# Side-chain substitutions in a minibinder against FliT

## The starting interface

The starting design is a helical minibinder of 70 residues that lies against the helices of FliT from Paenibacillus.

Target sequence: MISTGTFERQWMDDYLDLLNYARQIGDNAWQQEIINTMNDAKHRMEQESLERRREELWQQFDAINAKMLELYRQLRETENASIAERLSEEVWELKTRRIEIGRQLYAIR

Starting binder sequence: MSAEELAEIVVEAIRMAVSPGNNRSARNFINLLFTDYLEPEDRKEVAEAIRKEVPLSPELEELLKKVLSQ

Predicted structure:
Amino acid sequence: MISTGTFERQWMDDYLDLLNYARQIGDNAWQQEIINTMNDAKHRMEQESLERRREELWQQFDAINAKMLELYRQLRETENASIAERLSEEVWELKTRRIEIGRQLYAIR
Amino acid sequence: MSAEELAEIVVEAIRMAVSPGNNRSARNFINLLFTDYLEPEDRKEVAEAIRKEVPLSPELEELLKKVLSQ
């Protein structure tokens, strides 16, 4: 299985070899074309990585929301004060985690 | 735990999803909530809380109408 990081390393190594050859034969226009291609590819890969991170954060957000609904269902059904207190603490912890996910989503927008 | 407390959690979740423009998460959460977790007698109160606190797109407003009619 090839991960994104492994693919990026092999892709860059291949282009560095081409750049070295273009330098060896003195082809300045080709050197610049190779550099532009590498920069465009790097930018595209960075954008894809950000999109994957954003999707991962949204999945965590959705999972937290579903968990909170289940905890509230359990809170409505329990008559045991100790269980209710523990469930309420868990909801508070999830609220805190949800806020942190929101901060991370904002930071990478 | 009251419907008011549930509405608070729901409103904040939807607001956090809608603010960066992720209507997919907001839509999924509304469907989950109204289908699986809300008692029929609580649906109107929670929907009004969402409308009051969150600026809803036409898409999300139509979804609320749909889940309330079921």

Binder helix 1 places I9 against target M68 and K95, and M16 and A17 against target F61. Helix 2 gathers F29, L32, L33 and Y37 around target L69, while the connecting loop covers target W58. Binder R24 and D42 form salt bridges with target E55 and R76, respectively.

All structures here are predicted, and every binding outcome is computed from them rather than measured. Each design modifies the running best, initially the starting sequence. Residues cited with numbers of 55 or above belong to the target, and the rest to the binder.

## The two helices and their flanks

The first design is A13→H + D42→E. Binder A13 grazes target F61, N65 and R98, and D42 pairs with R76. Computed binding goes down sharply, and no reliable pose emerges. Histidine may be too large for this site, although the longer acid could also disturb the salt bridge.

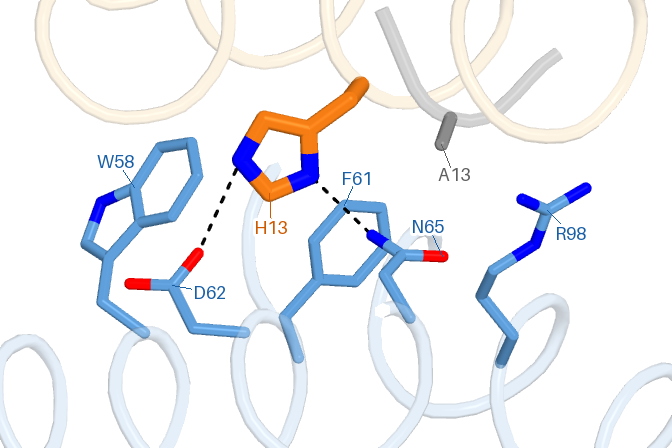
A13→H near target F61, N65 and R98, with the old side chain in gray, the new one in orange and target residues in blue. Throughout, dashed lines are the polar contacts of just the one model drawn; the text counts only contacts that most of the models share.

R24→Q + L32→F alters the partner of target E55 and a leucine resting on A66 and L69. The modelled interaction gets much weaker, leaving the binder's placement uncertain. Loss of the charge pair and crowding by the ring are both plausible causes.

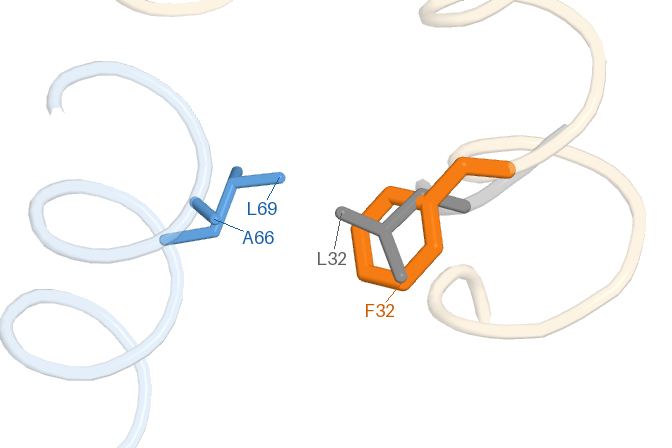
L32→F beside target A66 and L69.

In M1→E + L33→Y, the original methionine lies against target Y72 and L75, and the leucine against L69. The pair is predicted to impair binding. The complex is poorly defined, perhaps because both substitutions bring polar groups to hydrophobic contacts.

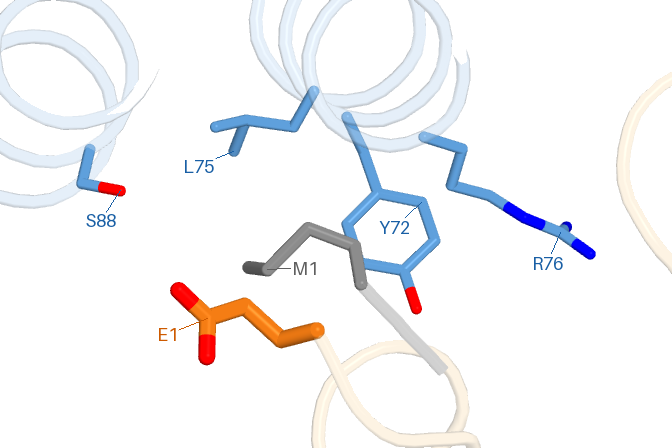
M1→E with target Y72, L75 and R76.

I9→L + A17→V changes the helix 1 contacts with target M68 and K95, and with W58 and F61, respectively. Expected affinity falls steeply, with no settled binding mode. Even conservative substitutions move or add branches, which a close fit may not accommodate.

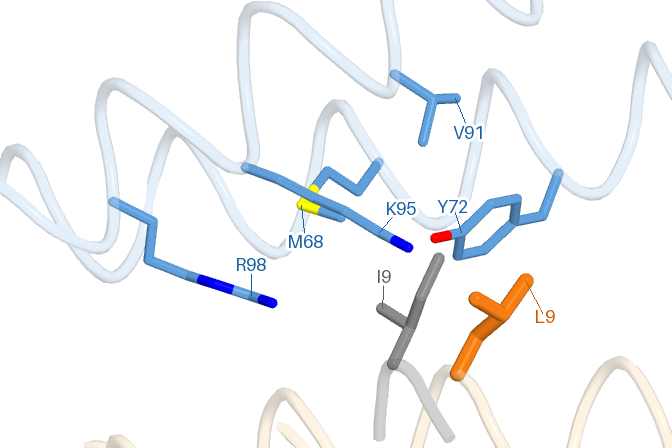
I9→L among target M68, V91 and K95.

M1→E + L33→M returns to the residues touching target Y72, L75 and L69. This design is predicted to impair binding severely and gives no dependable pose. Since the earlier M1→E design loses less, methionine appears less suitable than tyrosine at position 33 in this background.

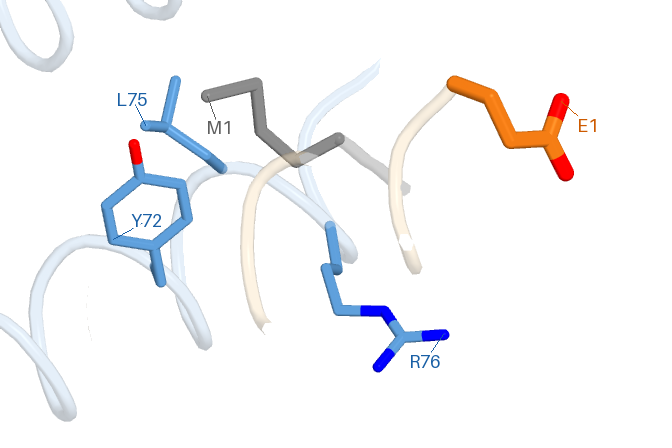
M1→E laid onto the earlier design's pose, near target Y72, L75 and R76.

With I9→M + S25→A, the design replaces the isoleucine on target M68 and K95 and a serine that contacts W58 and hydrogen-bonds to D62. The modelled interaction gets stronger, and this becomes the running best. M9 keeps the M68 contact and A25 stays on W58, without the hydrogen bond. Binder E12 stops packing against R98, although the two form a salt bridge. Flexible methionine may fit more easily, and alanine may stabilize helix 2, but the contacts alone do not explain the gain.

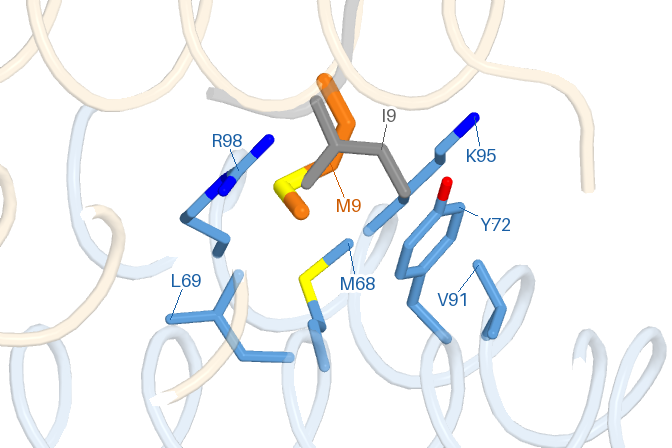
I9→M among target M68, Y72, V91 and K95.

## Around target L69, Y72 and R98

On the background carrying M9 and A25, F29→K + E39→L changes a ring lying on target N65 and L69 and a loop residue that brushes R76. Computed binding drops far below the running best, and the pose is unresolved. Burying a charge beside L69 is a likely cost.

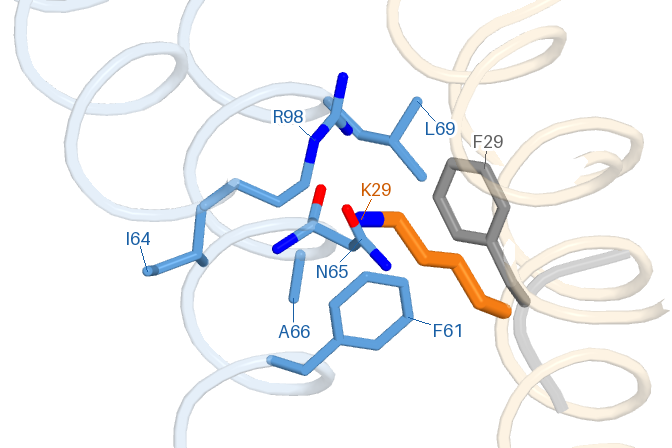
F29→K laid onto the earlier design's pose, near target N65 and L69.

L6→R + E12→R affects the leucine against target Y72 and the glutamate paired with R98. It is expected to reduce affinity greatly, and no clear arrangement is found. R12 may repel target R98, while R6 may cover the aromatic ring less well than leucine.

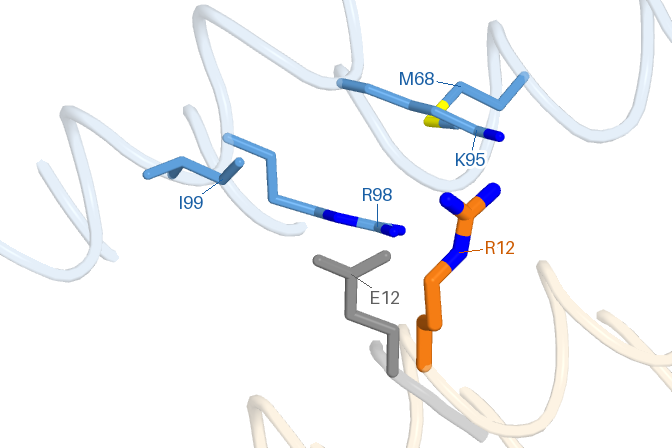
E12→R laid onto the earlier design's pose, near target K95 and R98.

F29→Y + L32→Q modifies two neighbors of target L69, which also touch N65 and A66, respectively. The modelled interaction gets far weaker, with no trustworthy placement. Both substitutions add polar groups, which may lose contact with water without finding hydrogen-bond partners.

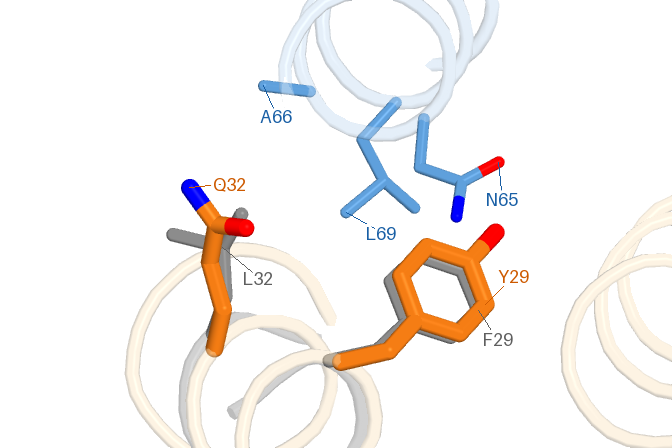
F29→Y + L32→Q with target N65, A66 and L69.

In E12→A + M16→I, the original glutamate bridges to target R98 and the methionine lies across F61 and R98. Computed binding goes down heavily, and the binder cannot be placed with confidence. The missing charge, the stiffer β-branched side chain or both could be responsible.

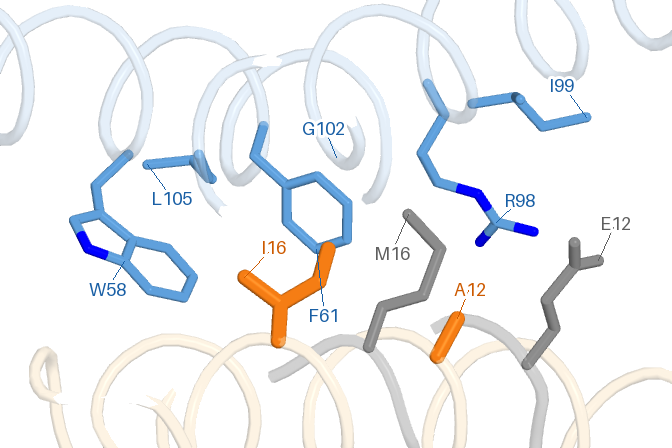
E12→A + M16→I near target F61, R98 and I99.

L6→K + A17→F replaces residues contacting target Y72 and F61, respectively. A large loss of affinity is predicted, and the geometry is uncertain. Together with the earlier valine design, this suggests limited room at position 17, though the new lysine may contribute.

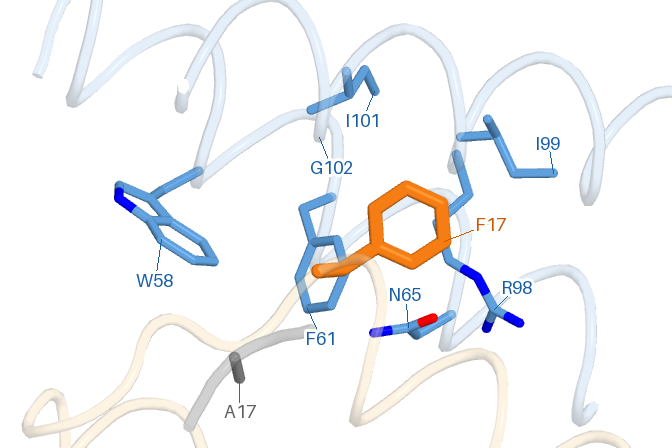
A17→F laid onto the earlier design's pose, near target W58 and F61.

S2→W + F29→S changes a serine that skims target Y72 and the phenylalanine on N65 and L69. The combination is expected to reduce affinity substantially and yields no convincing complex. Serine probably leaves the ring's space unfilled, and the effect of the tryptophan cannot be separated.

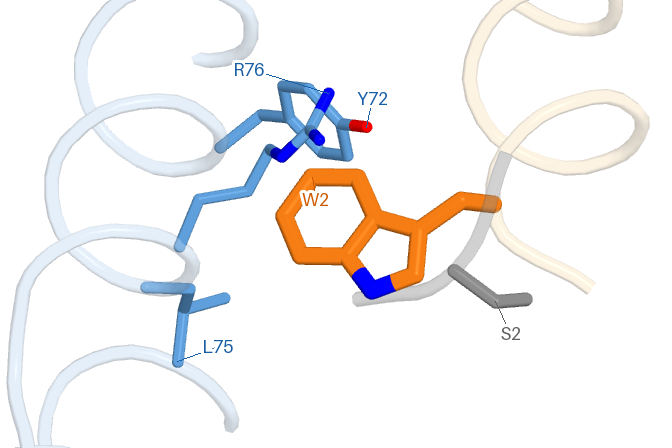
S2→W laid onto the earlier design's pose, near target Y72, L75 and R76.

A13→S + Y37→G alters the alanine lightly touching target F61, N65 and R98 and the tyrosine spanning L69, E70 and R73. Computed binding falls sharply, without a well-defined pose. Glycine removes a broad packing surface and may loosen helix 2, while serine may crowd position 13.

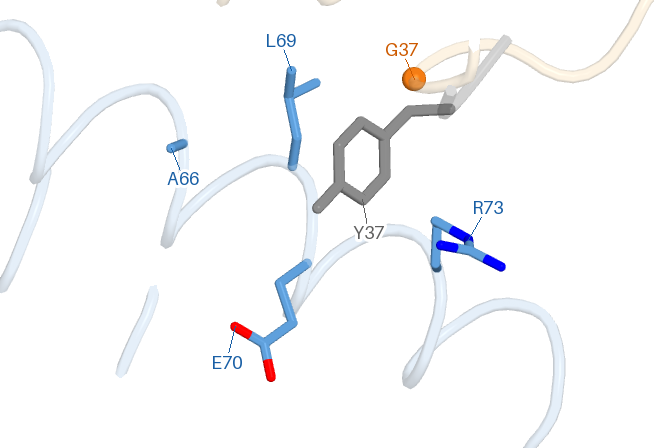
Y37→G beside target L69, E70 and R73.

M1→Y + A25→I substitutes the residues against target Y72 and W58, respectively. The modelled interaction weakens greatly, and the binder's orientation is unclear. Isoleucine may be too bulky beside W58 and favors helices less than alanine, although the terminal tyrosine could also matter.

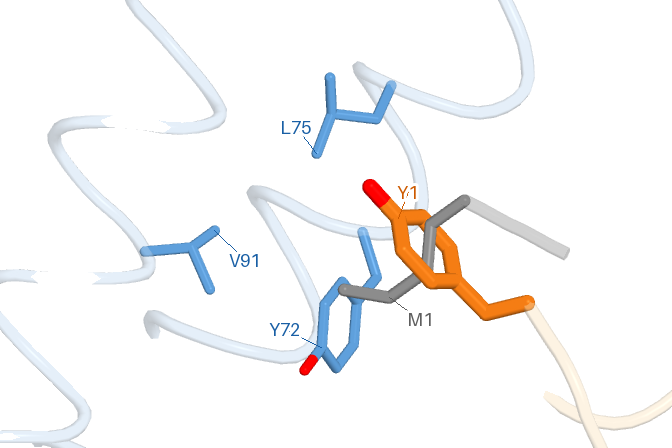
M1→Y with target Y72, L75 and V91.

In A13→G + D36→E, the alanine sits just within reach of target F61, N65 and R98, while the aspartate has no persistent target contact. The pair is predicted to improve binding and is carried forward in the running best. G13 only grazes F61 and R98, and E36 still has no steady partner.

The new contacts appear elsewhere: binder M9 meets K95, A17 meets W58, and Y37 hydrogen-bonds to E70. Removing a methyl group may let helix 1 settle closer, consistent with the losses in the histidine and serine designs. Glutamate may also support helix 2 better than aspartate, so neither substitution can take sole credit.

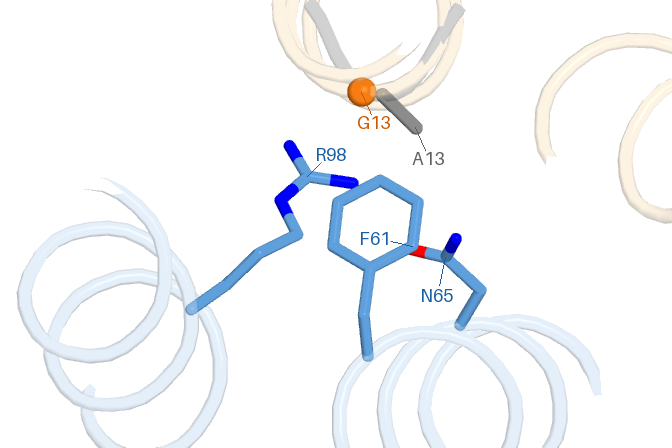
A13→G near target F61, N65 and R98.

## The rim and the helical faces

Added to M9, G13, A25 and E36, the pair E5→D + N31→R changes two residues without lasting target contacts. Computed binding is essentially unchanged, and the running best stays. D5 brushes target Y72 and binder M9 gains packing there, while R31 finds no regular partner. These positions seem peripheral to the interface.

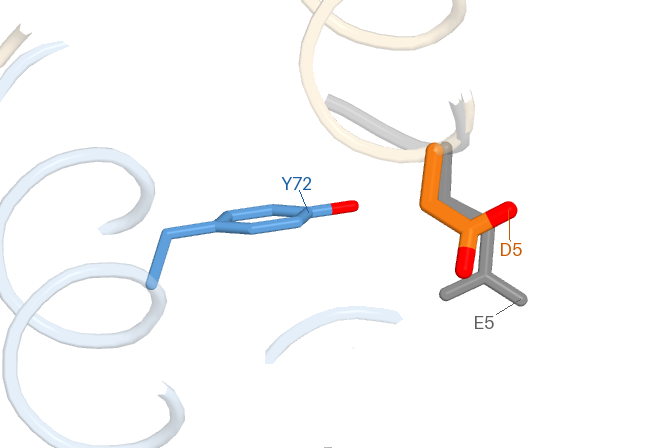
E5→D beside target Y72.

N22→W + Y37→L replaces a loop residue on target W58 and the tyrosine that covers L69 and R73 and hydrogen-bonds to E70. Predicted affinity is much lower, and no pose stands out. Leucine cannot make that hydrogen bond, and tryptophan may overfill the loop site.

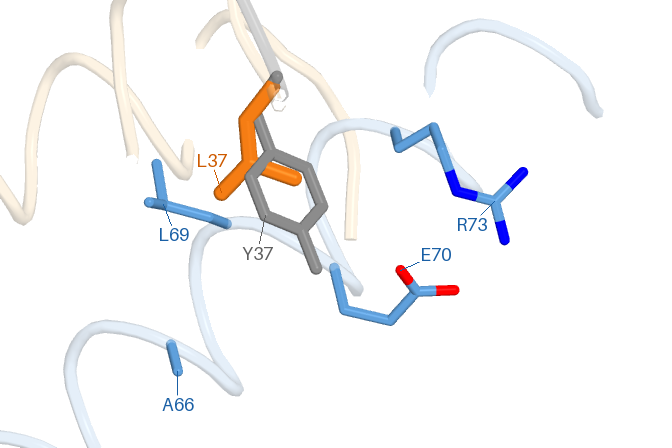
Y37→L laid onto the earlier design's pose, near target L69, E70 and R73.

M16→L + Y37→K changes the same tyrosine along with the methionine on target F61 and R98. The modelled interaction gets weaker. L16 retains both contacts and adds I99, and binder E36 now reaches L69, but K37 makes only a glancing contact with R73. Losing the tyrosine's packing and hydrogen bond probably outweighs the additions.

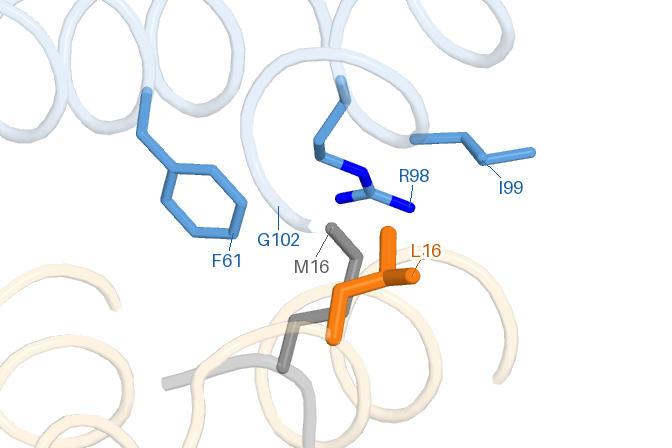
M16→L among target F61, R98, I99 and G102.

In E12→Q + F29→H, the glutamate lightly touches target R98 and the phenylalanine rests on N65 and L69. The design is predicted to impair binding strongly, and its placement is unreliable. Histidine is aromatic but more polar, so it may suit L69 poorly, and neutralizing E12 could add to the loss.

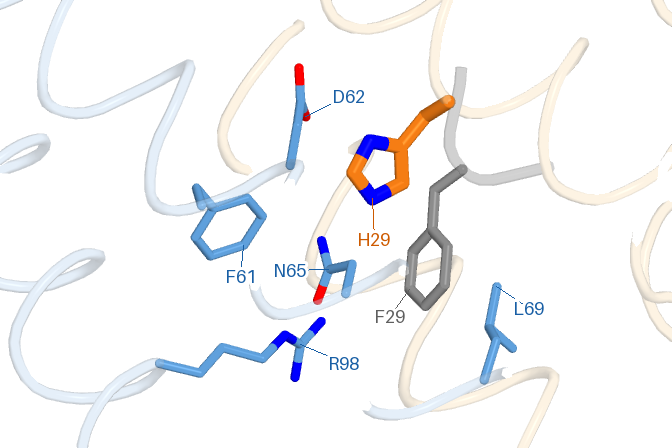
F29→H near target F61, N65 and L69.

## The resulting interface

The best design overall carries I9→M + A13→G + S25→A + D36→E. Its modelled interface is well defined, and its computed binding is far stronger than that of the starting design.

Final binder sequence: MSAEELAEMVVEGIRMAVSPGNNRAARNFINLLFTEYLEPEDRKEVAEAIRKEVPLSPELEELLKKVLSQ

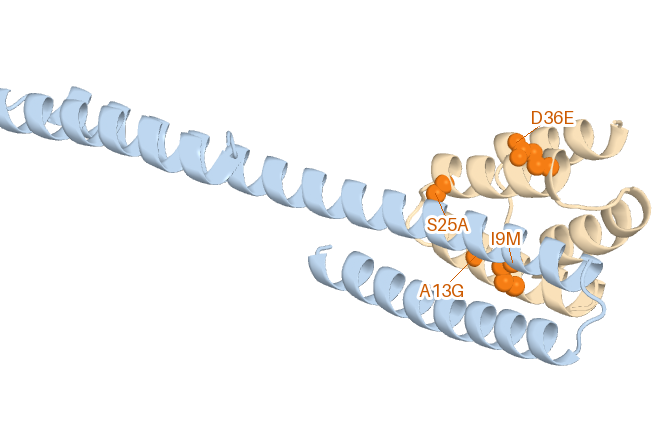
The final complex, with the target in pale blue, the binder in pale orange and side chains that differ from the start as orange spheres.

The predictions favor a hydrophobic cluster of binder F29, L32 and L33 around target L69, completed by Y37 with its hydrogen bond to E70. Along helix 1, they favor flexible nonpolar side chains, with M9 against M68 and K95 and M16 against F61 and R98. The backbone of M9 also hydrogen-bonds to R98. Small residues appear to suit the surface around target W58 and F61: glycine at position 13 and alanine at 17 and 25. At the edges, binder M1 and L6 cover Y72, P20 and N22 cover W58, and E39 and D42 meet R76, the latter through a salt bridge.

Because every design pairs two substitutions, these preferences for single positions remain inferences. The predictions disfavor added bulk at positions 13, 17 and 25, polar or charged replacements in the cluster around L69, removal of the Y37 ring, and positive charge at positions 6 and 12.